# Fitting a helical minibinder to an archaeal UPF0146 protein

The surface this binder covers is a patch of strand edges, short helices and connecting loops, where hydrophobic side chains lie among charged and polar ones. It belongs to the UPF0146 protein HA275_00930 from a Halobacteriales archaeon, and the sequence shown may be one domain of that protein.

Target: MHSDSTTSLLSILRPFKRLVEVGIGSRFDVAHSLSENRIIVATDIHQCNPPDGVQFVLDDICDPLLDLYSKADIIYALNLPPELHQPTLNVALQVKSKFLFTTLGNDFPEIPVRIETTPGETIYWALE

The starting binder, 63 residues long: QAFAARNLSDDDREFADLIAFIRRLQREYRAAGGKQFPRRDLRELARAYARYYRARRRARRRQ

The predicted pose of the binder on its target:
């Protein structure tokens, strides 16, 4: 059973086979759900311990190991801090990945996006 | 820890193997007393591994 947020995110992300989540933090439910027959890489500047199906790698998106992202169909980030909008876009552009994110509270996108509203989330599409 | 998925395409397998390699380097370095694998060196090793992996696969196909 999933929240409206998780349900909305899974509906959007399920079509992709190779996904990288930037800034996974302590929320593992989306990546864990996706991991059954997909390649899910998760990154963060702090060590995290997601469930075994999620391939966590310590990485700073502002000074990234680009090979982590180079085969991604999509890069996604949940509650992405505003200062990381442009750096993550730069990585997605370099590796030619799609890129979407969500924000916390009253944070606004710092980069051009298309907005998709769902019952559980406002999704910001930076690269389609 | 390696990906468990068995029905991967060649591109998916290459990606999974590279991620597993990077994770192994970081783990072994920390176990040997390091804090974090130096990022410049990790980049160079990851690139070299990707080149080696592709070359090894080509050689196996040619037999």
């Amino acid at each position: 059973m999933h929240s409206d947020s998780t349900t909305s995110l899974l509906s959007i992300l399920r079509p992709f086979k190779r996904l990288v989540e930037v800034g996974i933090g302590s929320r593992f439910d989306v990546a864990h759900s996706l991991s059954e027959n997909r390649i899910i890489v998760a990154t963060d500047i702090h060590q995290c311990n997601p469930p075994d199906g999620v391939q966590f790698v310590l990485d700073d998106i502002c000074d990234p190991l680009l090979d982590l992202y180079s085969k991604a169909d999509i890069i996604y980030a949940l509650n992405l801090p505003p200062e990381l909008h442009q750096p993550t876009l730069n990585v997605a552009l370099q590796v030619k990945s799609k890129f979407l994110f969500t924000t916390l509270g009253n944070d606004f996108p710092e980069i051009p996006v298309r907005i998709e509203t769902t019952p559980g989330e406002t999704i910001y599409w930076a690269l389609e | 820890q390696a990906f468990a998925a068995r029905n991967l395409s060649d591109d998916d397998r290459e990606f999974a193997d590279l991620i597993a390699f990077i994770r192994r380097l970081q783990r072994e370095y920390r176990a040997a007393g390091g804090k974090q694998f130096p990022r410049r060196d990790l980049r160079e090793l990851a690139r070299a591994y990707a080149r080696y992996y592709r070359a090894r696969r080509r050689a196996r196909r040619r037999q």

Every structure and binding outcome here is a computed prediction, with no experimental measurement behind it. Each trial alters the incumbent, meaning the best design so far, and is compared with it. Substitutions are always in the binder. The starting design cannot be placed on the target with confidence.

## Trial 1: E14A

E14 sits in the binder's second helix, with no reliable contacts to describe. Does E14A give better predicted affinity than the incumbent has?

Result: No, about equal affinity.

Removing the acidic side chain leaves the placement uncertain, and E14 stays.

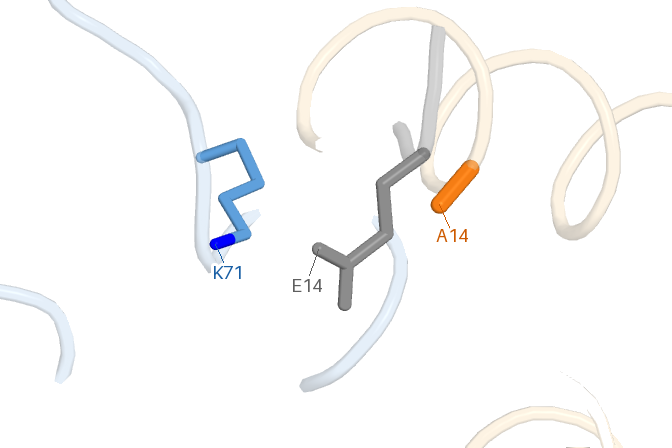
E14A beside target K71, with the old side chain gray, the new one orange and target residues blue. Only one of the repeated predictions is pictured each time, with dashes for its possible hydrogen bonds; the description keeps to bonds found in a majority of the models.

## Trial 2: F15L

Neighboring F15 also has no known partners. Is the F15L variant predicted to bind more tightly?

Result: No, less tightly.

Leucine is hydrophobic but smaller than phenylalanine. With neither design reliably docked, contacts cannot explain the loss. F15 stays.

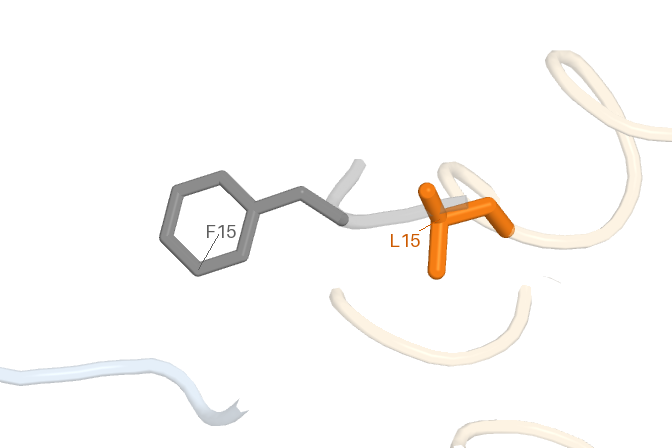
F15L in the superimposed designs, with no target residue near enough to draw.

## Trial 3: R39K

R39 lies in the third helix, its partners likewise unknown. What's the likely effect of R39K?

Result: Likely a gain in binding.

A credible pose appears, in which K39 forms a salt bridge with target D59 and a hydrogen bond to the backbone of target D63. Arginine is positive too, so lysine's compact tip may simply fit this acidic stretch better. R39K enters the incumbent.

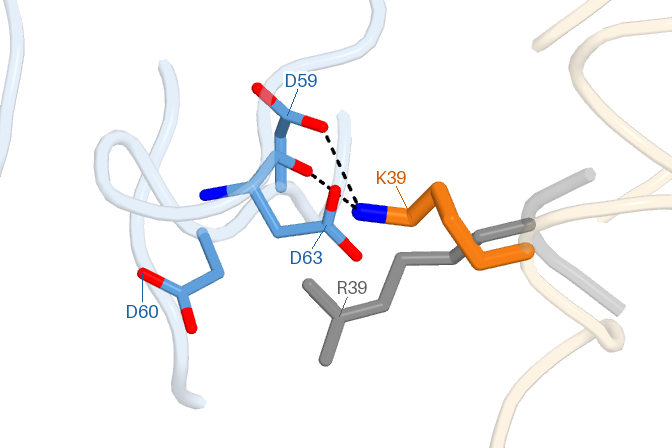
R39K with target D59, D60 and D63.

## Trial 4: R43Y

One turn along, R43 pairs with target D63, hydrogen-bonds to the backbone of P64 and rests against L65. What's the predicted verdict on R43Y?

Result: Unfavorable, with weaker binding.

The pose becomes uncertain again. Tyrosine probably cannot replace arginine's combination of a positive tip and a flexible stem that packs. R43 stays.

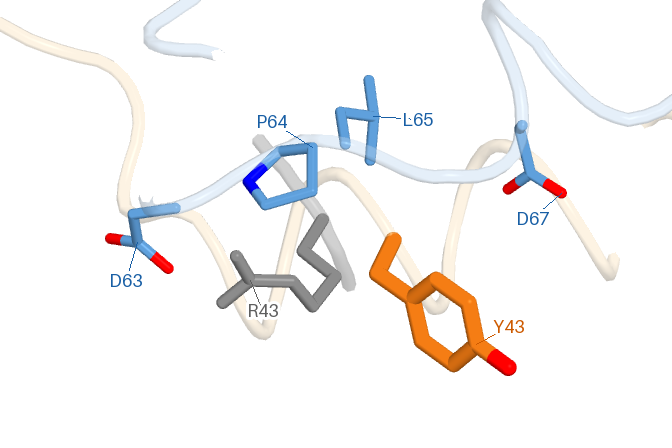
R43Y with target D63, P64, L65 and D67.

## Trial 5: D12N

D12, in the second helix, forms salt bridges with target K17 and R18 and touches I39. Does D12N improve predicted affinity?

Result: No, it is about equal.

N12 hydrogen-bonds to target R18 and lies against R18 and I39, while binder K39 gains a salt bridge with target D63. These contacts may offset the lost charge pairs. The incumbent keeps D12.

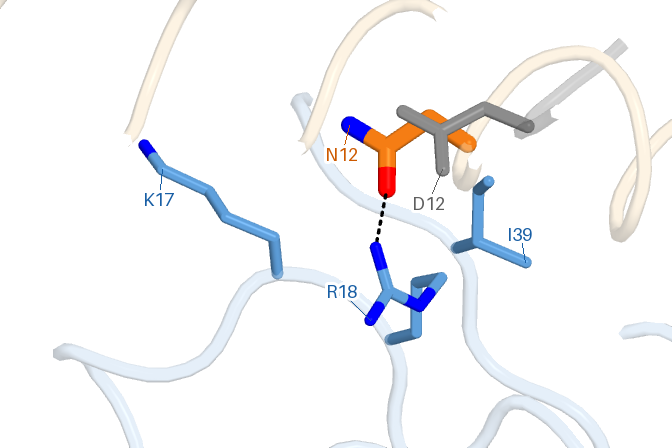
D12N with target K17, R18 and I39.

## Trial 6: D11S

Next door, D11 only grazes target K71. Is the D11S variant expected to bind more tightly?

Result: No, far less tightly.

The binder loses its reliable placement, which so faint a contact hardly explains. Aspartate might attract the lysine from a distance or stabilize the start of its own helix. D11 stays.

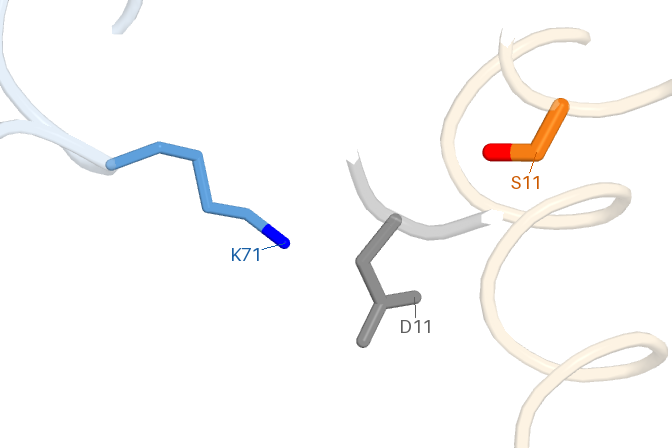
D11S in the superimposed designs, with target K71.

## Trial 7: D10P, A50V and A55R

D10 is in the second helix, A50 and A55 in the third, and none touches the target consistently. What's the likely effect of D10P, A50V and A55R together?

Result: Likely a large gain in binding.

The new residues make no lasting contacts either, though binder R30 now meets target Q47. The benefit may be indirect, since proline can suit a helix's first turn, but no single substitution can be credited. All three are carried forward.

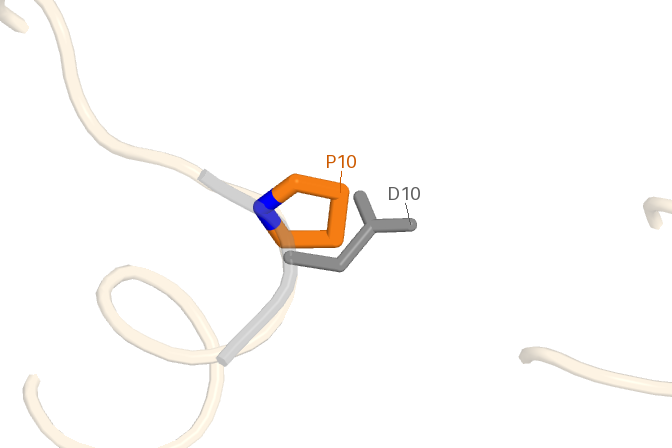
D10P, with no target residue near enough to draw.

## Trial 8: K39L

Binder K39 engages target D59 and the backbone of D63. What's the predicted verdict on K39L?

Result: Strongly unfavorable, with much weaker binding.

No dependable pose remains. Leucine's side chain offers neither charge nor a hydrogen bond donor, and this site seems to want both in lysine's particular shape. K39 stays.

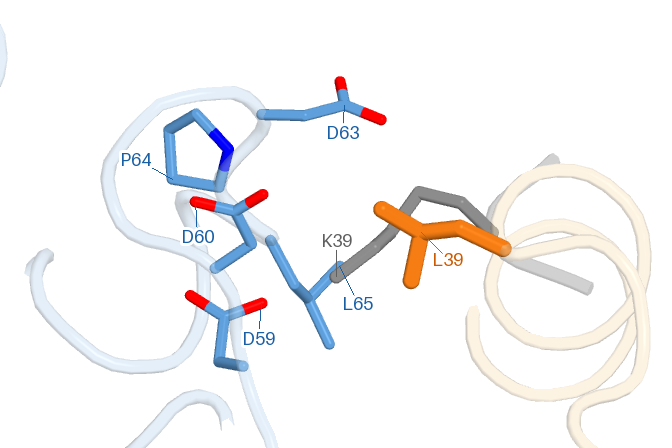
K39L in the superimposed designs, with target D59, D60, D63, P64 and L65.

## Trial 9: F3S and Q26L

F3, in the first helix, rests on target I39 and Q55. Q26, in the second, lies against target L58 and hydrogen-bonds to its backbone. Do F3S and Q26L give better predicted affinity?

Result: No, much poorer affinity.

S3 has no regular partner, L26 just brushes target V57, and binder R30 leaves target Q47. New packing on target R18 and D67 does not compensate. Losing either the ring or the hydrogen bond could be responsible, and both substitutions are dropped.

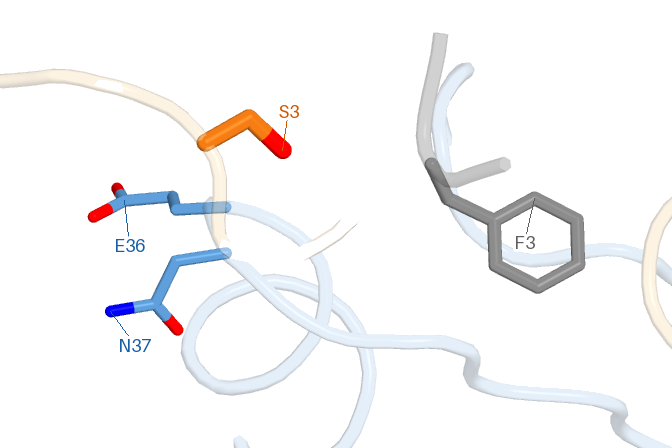
F3S in the superimposed designs, with target E36 and N37.

## Trial 10: Q26A

Here only Q26, the partner of target L58, changes. Is the Q26A variant predicted to bind more tightly?

Result: No, far less tightly.

A26 falls out of contact, and the surrounding shifts repeat those of trial 9, even with F3 intact. Neither alanine nor leucine has a side chain that can hydrogen-bond, suggesting that glutamine's amide anchors the helix to the target's strand. Q26 stays.

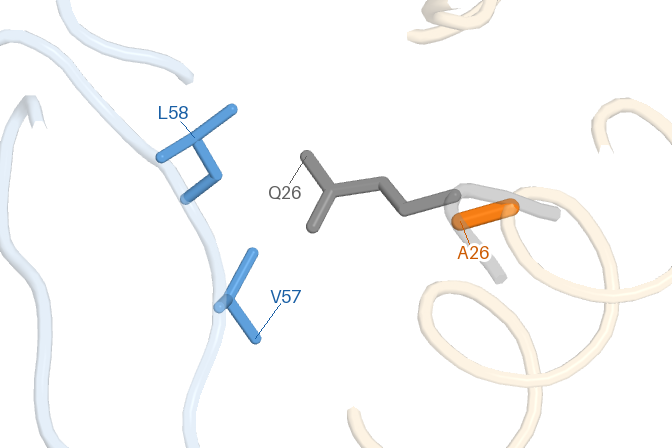
Q26A with target V57 and L58.

## Trial 11: I19N and K39H

I19, midway along the second helix, nestles against target V41, Q55 and L68, while K39 holds target D59 and D63. What's the likely effect of I19N with K39H?

Result: Likely a large loss in binding.

The binder adopts a different pose, and neither new residue keeps a partner. Asparagine is a poor match for a hydrophobic patch, and histidine is shorter than lysine and mostly neutral, so either could be at fault. Neither is kept.

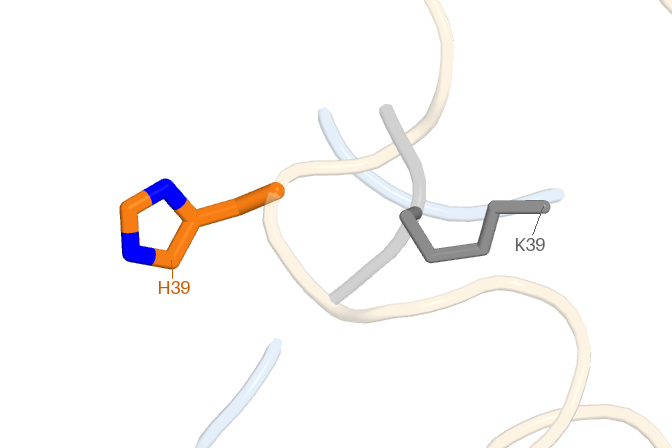
K39H in the superimposed designs, with no target residue near enough to draw.

## Trial 12: R23Q

R23, in the second helix, stretches across target Q55, F56 and V57 and hydrogen-bonds to the F56 backbone. What's the predicted verdict on R23Q?

Result: Favorable, with stronger binding.

Q23 preserves the backbone bond and adds a hydrogen bond to target Q55, although binder L8, I19 and I22 each lose a packing contact. A shorter, neutral amide may suit this strand edge better. R23Q joins the incumbent.

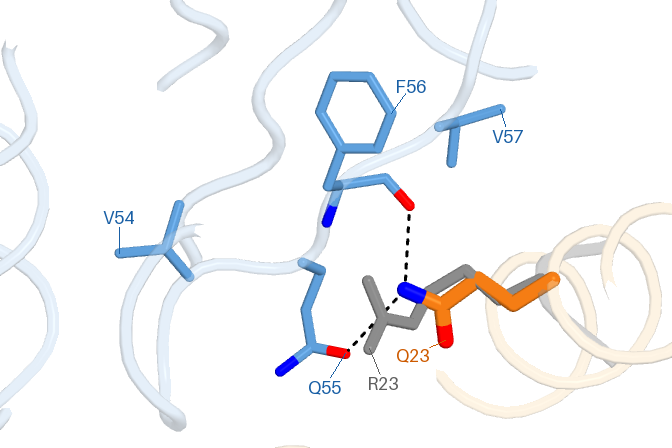
R23Q with target V54, Q55, F56 and V57.

## Trial 13: L18V and I19T

In the same helix, L18 leans on target D67, and I19 on V41 and L68. Do L18V and I19T give better predicted affinity?

Result: Yes, better affinity.

V18 scarcely reaches target D67, while T19 touches V41, Q55 and L68. Binder D11 gains a salt bridge with target K71 and D12 settles against R18, though binder F3 and Q23 each lose an interaction with target Q55. Smaller side chains may let the helix seat differently, but their individual effects are unknown. Both are carried forward.

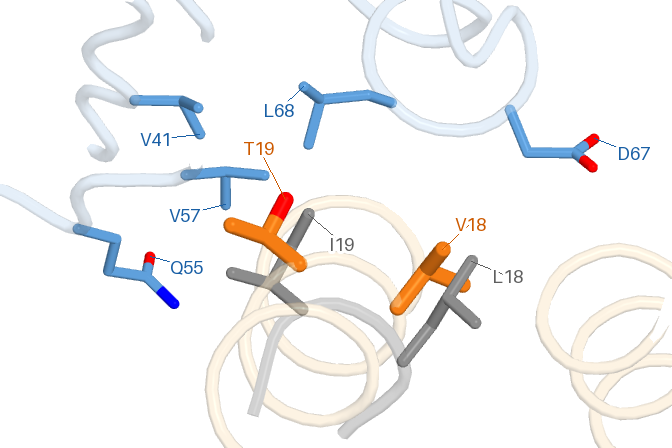
L18V and I19T with target V41, Q55, V57, D67 and L68.

## Trial 14: L42A

L42, in the third helix, sits against target L65. Is the L42A variant expected to bind more tightly?

Result: No, far less tightly.

A42 still touches target L65, but binder I22 loses target V57, binder R47 loses its salt bridge with target D67, and binder R57 comes near the similarly charged target K71. Leucine's bulk probably keeps both helices in position. L42 stays.

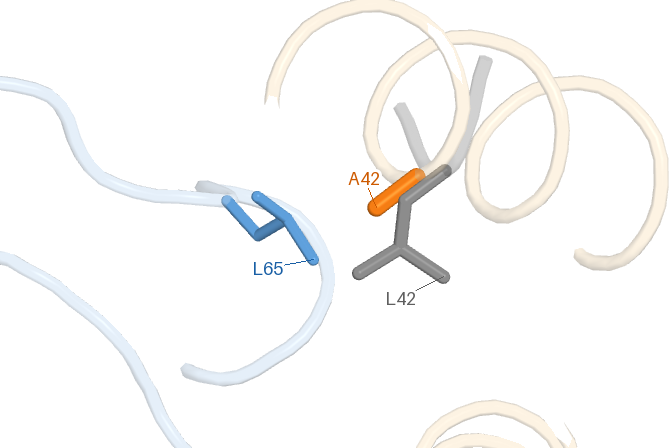
L42A with target L65.

## Trial 15: R47S

R47, further along that helix, forms a salt bridge with target D67. What's the likely effect of R47S?

Result: Likely no real change in binding.

S47 hydrogen-bonds to target D67 through its own backbone. Either this compensates or the salt bridge contributes little. The incumbent keeps R47.

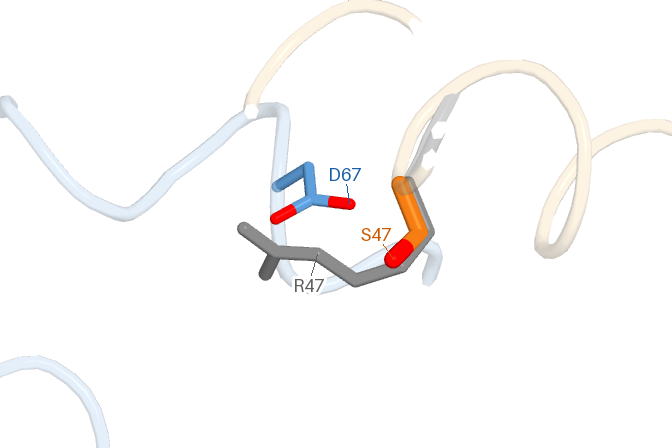
R47S with target D67.

## Trial 16: A16L, R30L and A46I

In the second helix, A16 touches target I39 and makes a backbone hydrogen bond to Q55, while R30 hydrogen-bonds to target Q47. In the third, A46 meets target L65. What's the predicted verdict on A16L, R30L and A46I?

Result: Unfavorable, with weaker binding.

L16 keeps target I39 but loses the hydrogen bond, L30 disengages, and I46 touches target L65 and D67. Despite some gains elsewhere, binder F15, I22 and Q36 each lose a contact. Crowding or the missing hydrogen bonds could explain the decline, and all three are dropped.

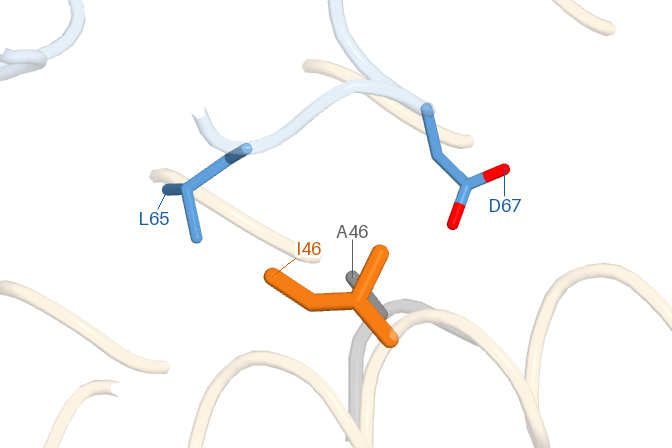
A46I with target L65 and D67.

## Trial 17: F15L

In the current incumbent, F15 is surrounded by target R18, V20, I39, V41, K71 and A72. Does F15L give better predicted affinity in this setting?

Result: No, much poorer affinity.

The pose is no longer trustworthy. Leucine probably cannot fill the space that the broad aromatic ring occupies, which also fits trial 2. F15 stays.

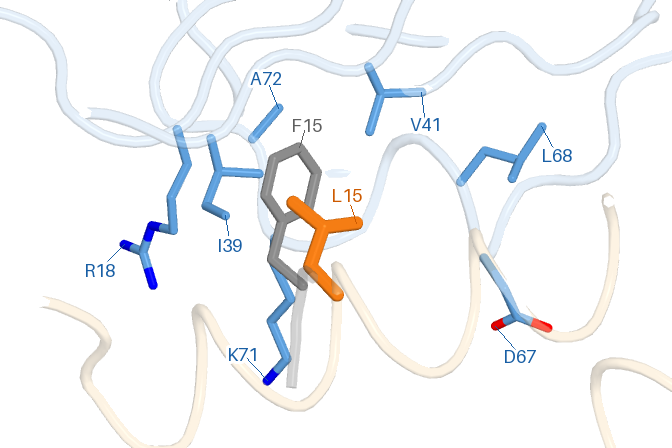
F15L with target R18, I39, V41, D67, L68, K71 and A72.

## The best design

The overall best comes from trial 13 and carries D10P, L18V, I19T, R23Q, R39K, A50V and A55R. It has a confidently modelled interface and is predicted to bind far better than the starting design.

Final sequence: QAFAARNLSPDDREFADVTAFIQRLQREYRAAGGKQFPKRDLRELARAYVRYYRRRRRARRRQ

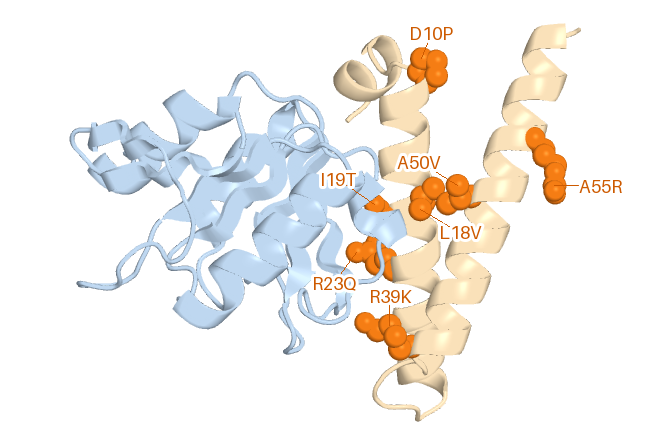
The final complex, with the target pale blue, the binder pale orange and side chains that differ from the start as orange spheres.

## What this target wants from a binder

The predictions favor two hydrophobic anchors: an aromatic ring at binder position 15, among target V20, I39, V41 and A72, and leucine at 42, against target L65. Shrinking either is costly. Between them, the smaller V18 and T19 are favored as a pair.

Along the target's strand edge, the models prefer glutamines at binder positions 23 and 26, which hydrogen-bond to the backbones of target F56 and L58. Near the acidic stretch from target D59 to D63, they favor lysine over arginine or leucine at binder position 39, and arginine over tyrosine at 43. Aspartate at 11, facing target K71, is also worth keeping, whereas the charges at 12 and 47 appear negotiable.

Above all, the predictions argue against trading the hydrogen-bonding side chains at 26, 39 and 43 for more hydrophobic ones, or enlarging A16 and A46 while also giving up R30.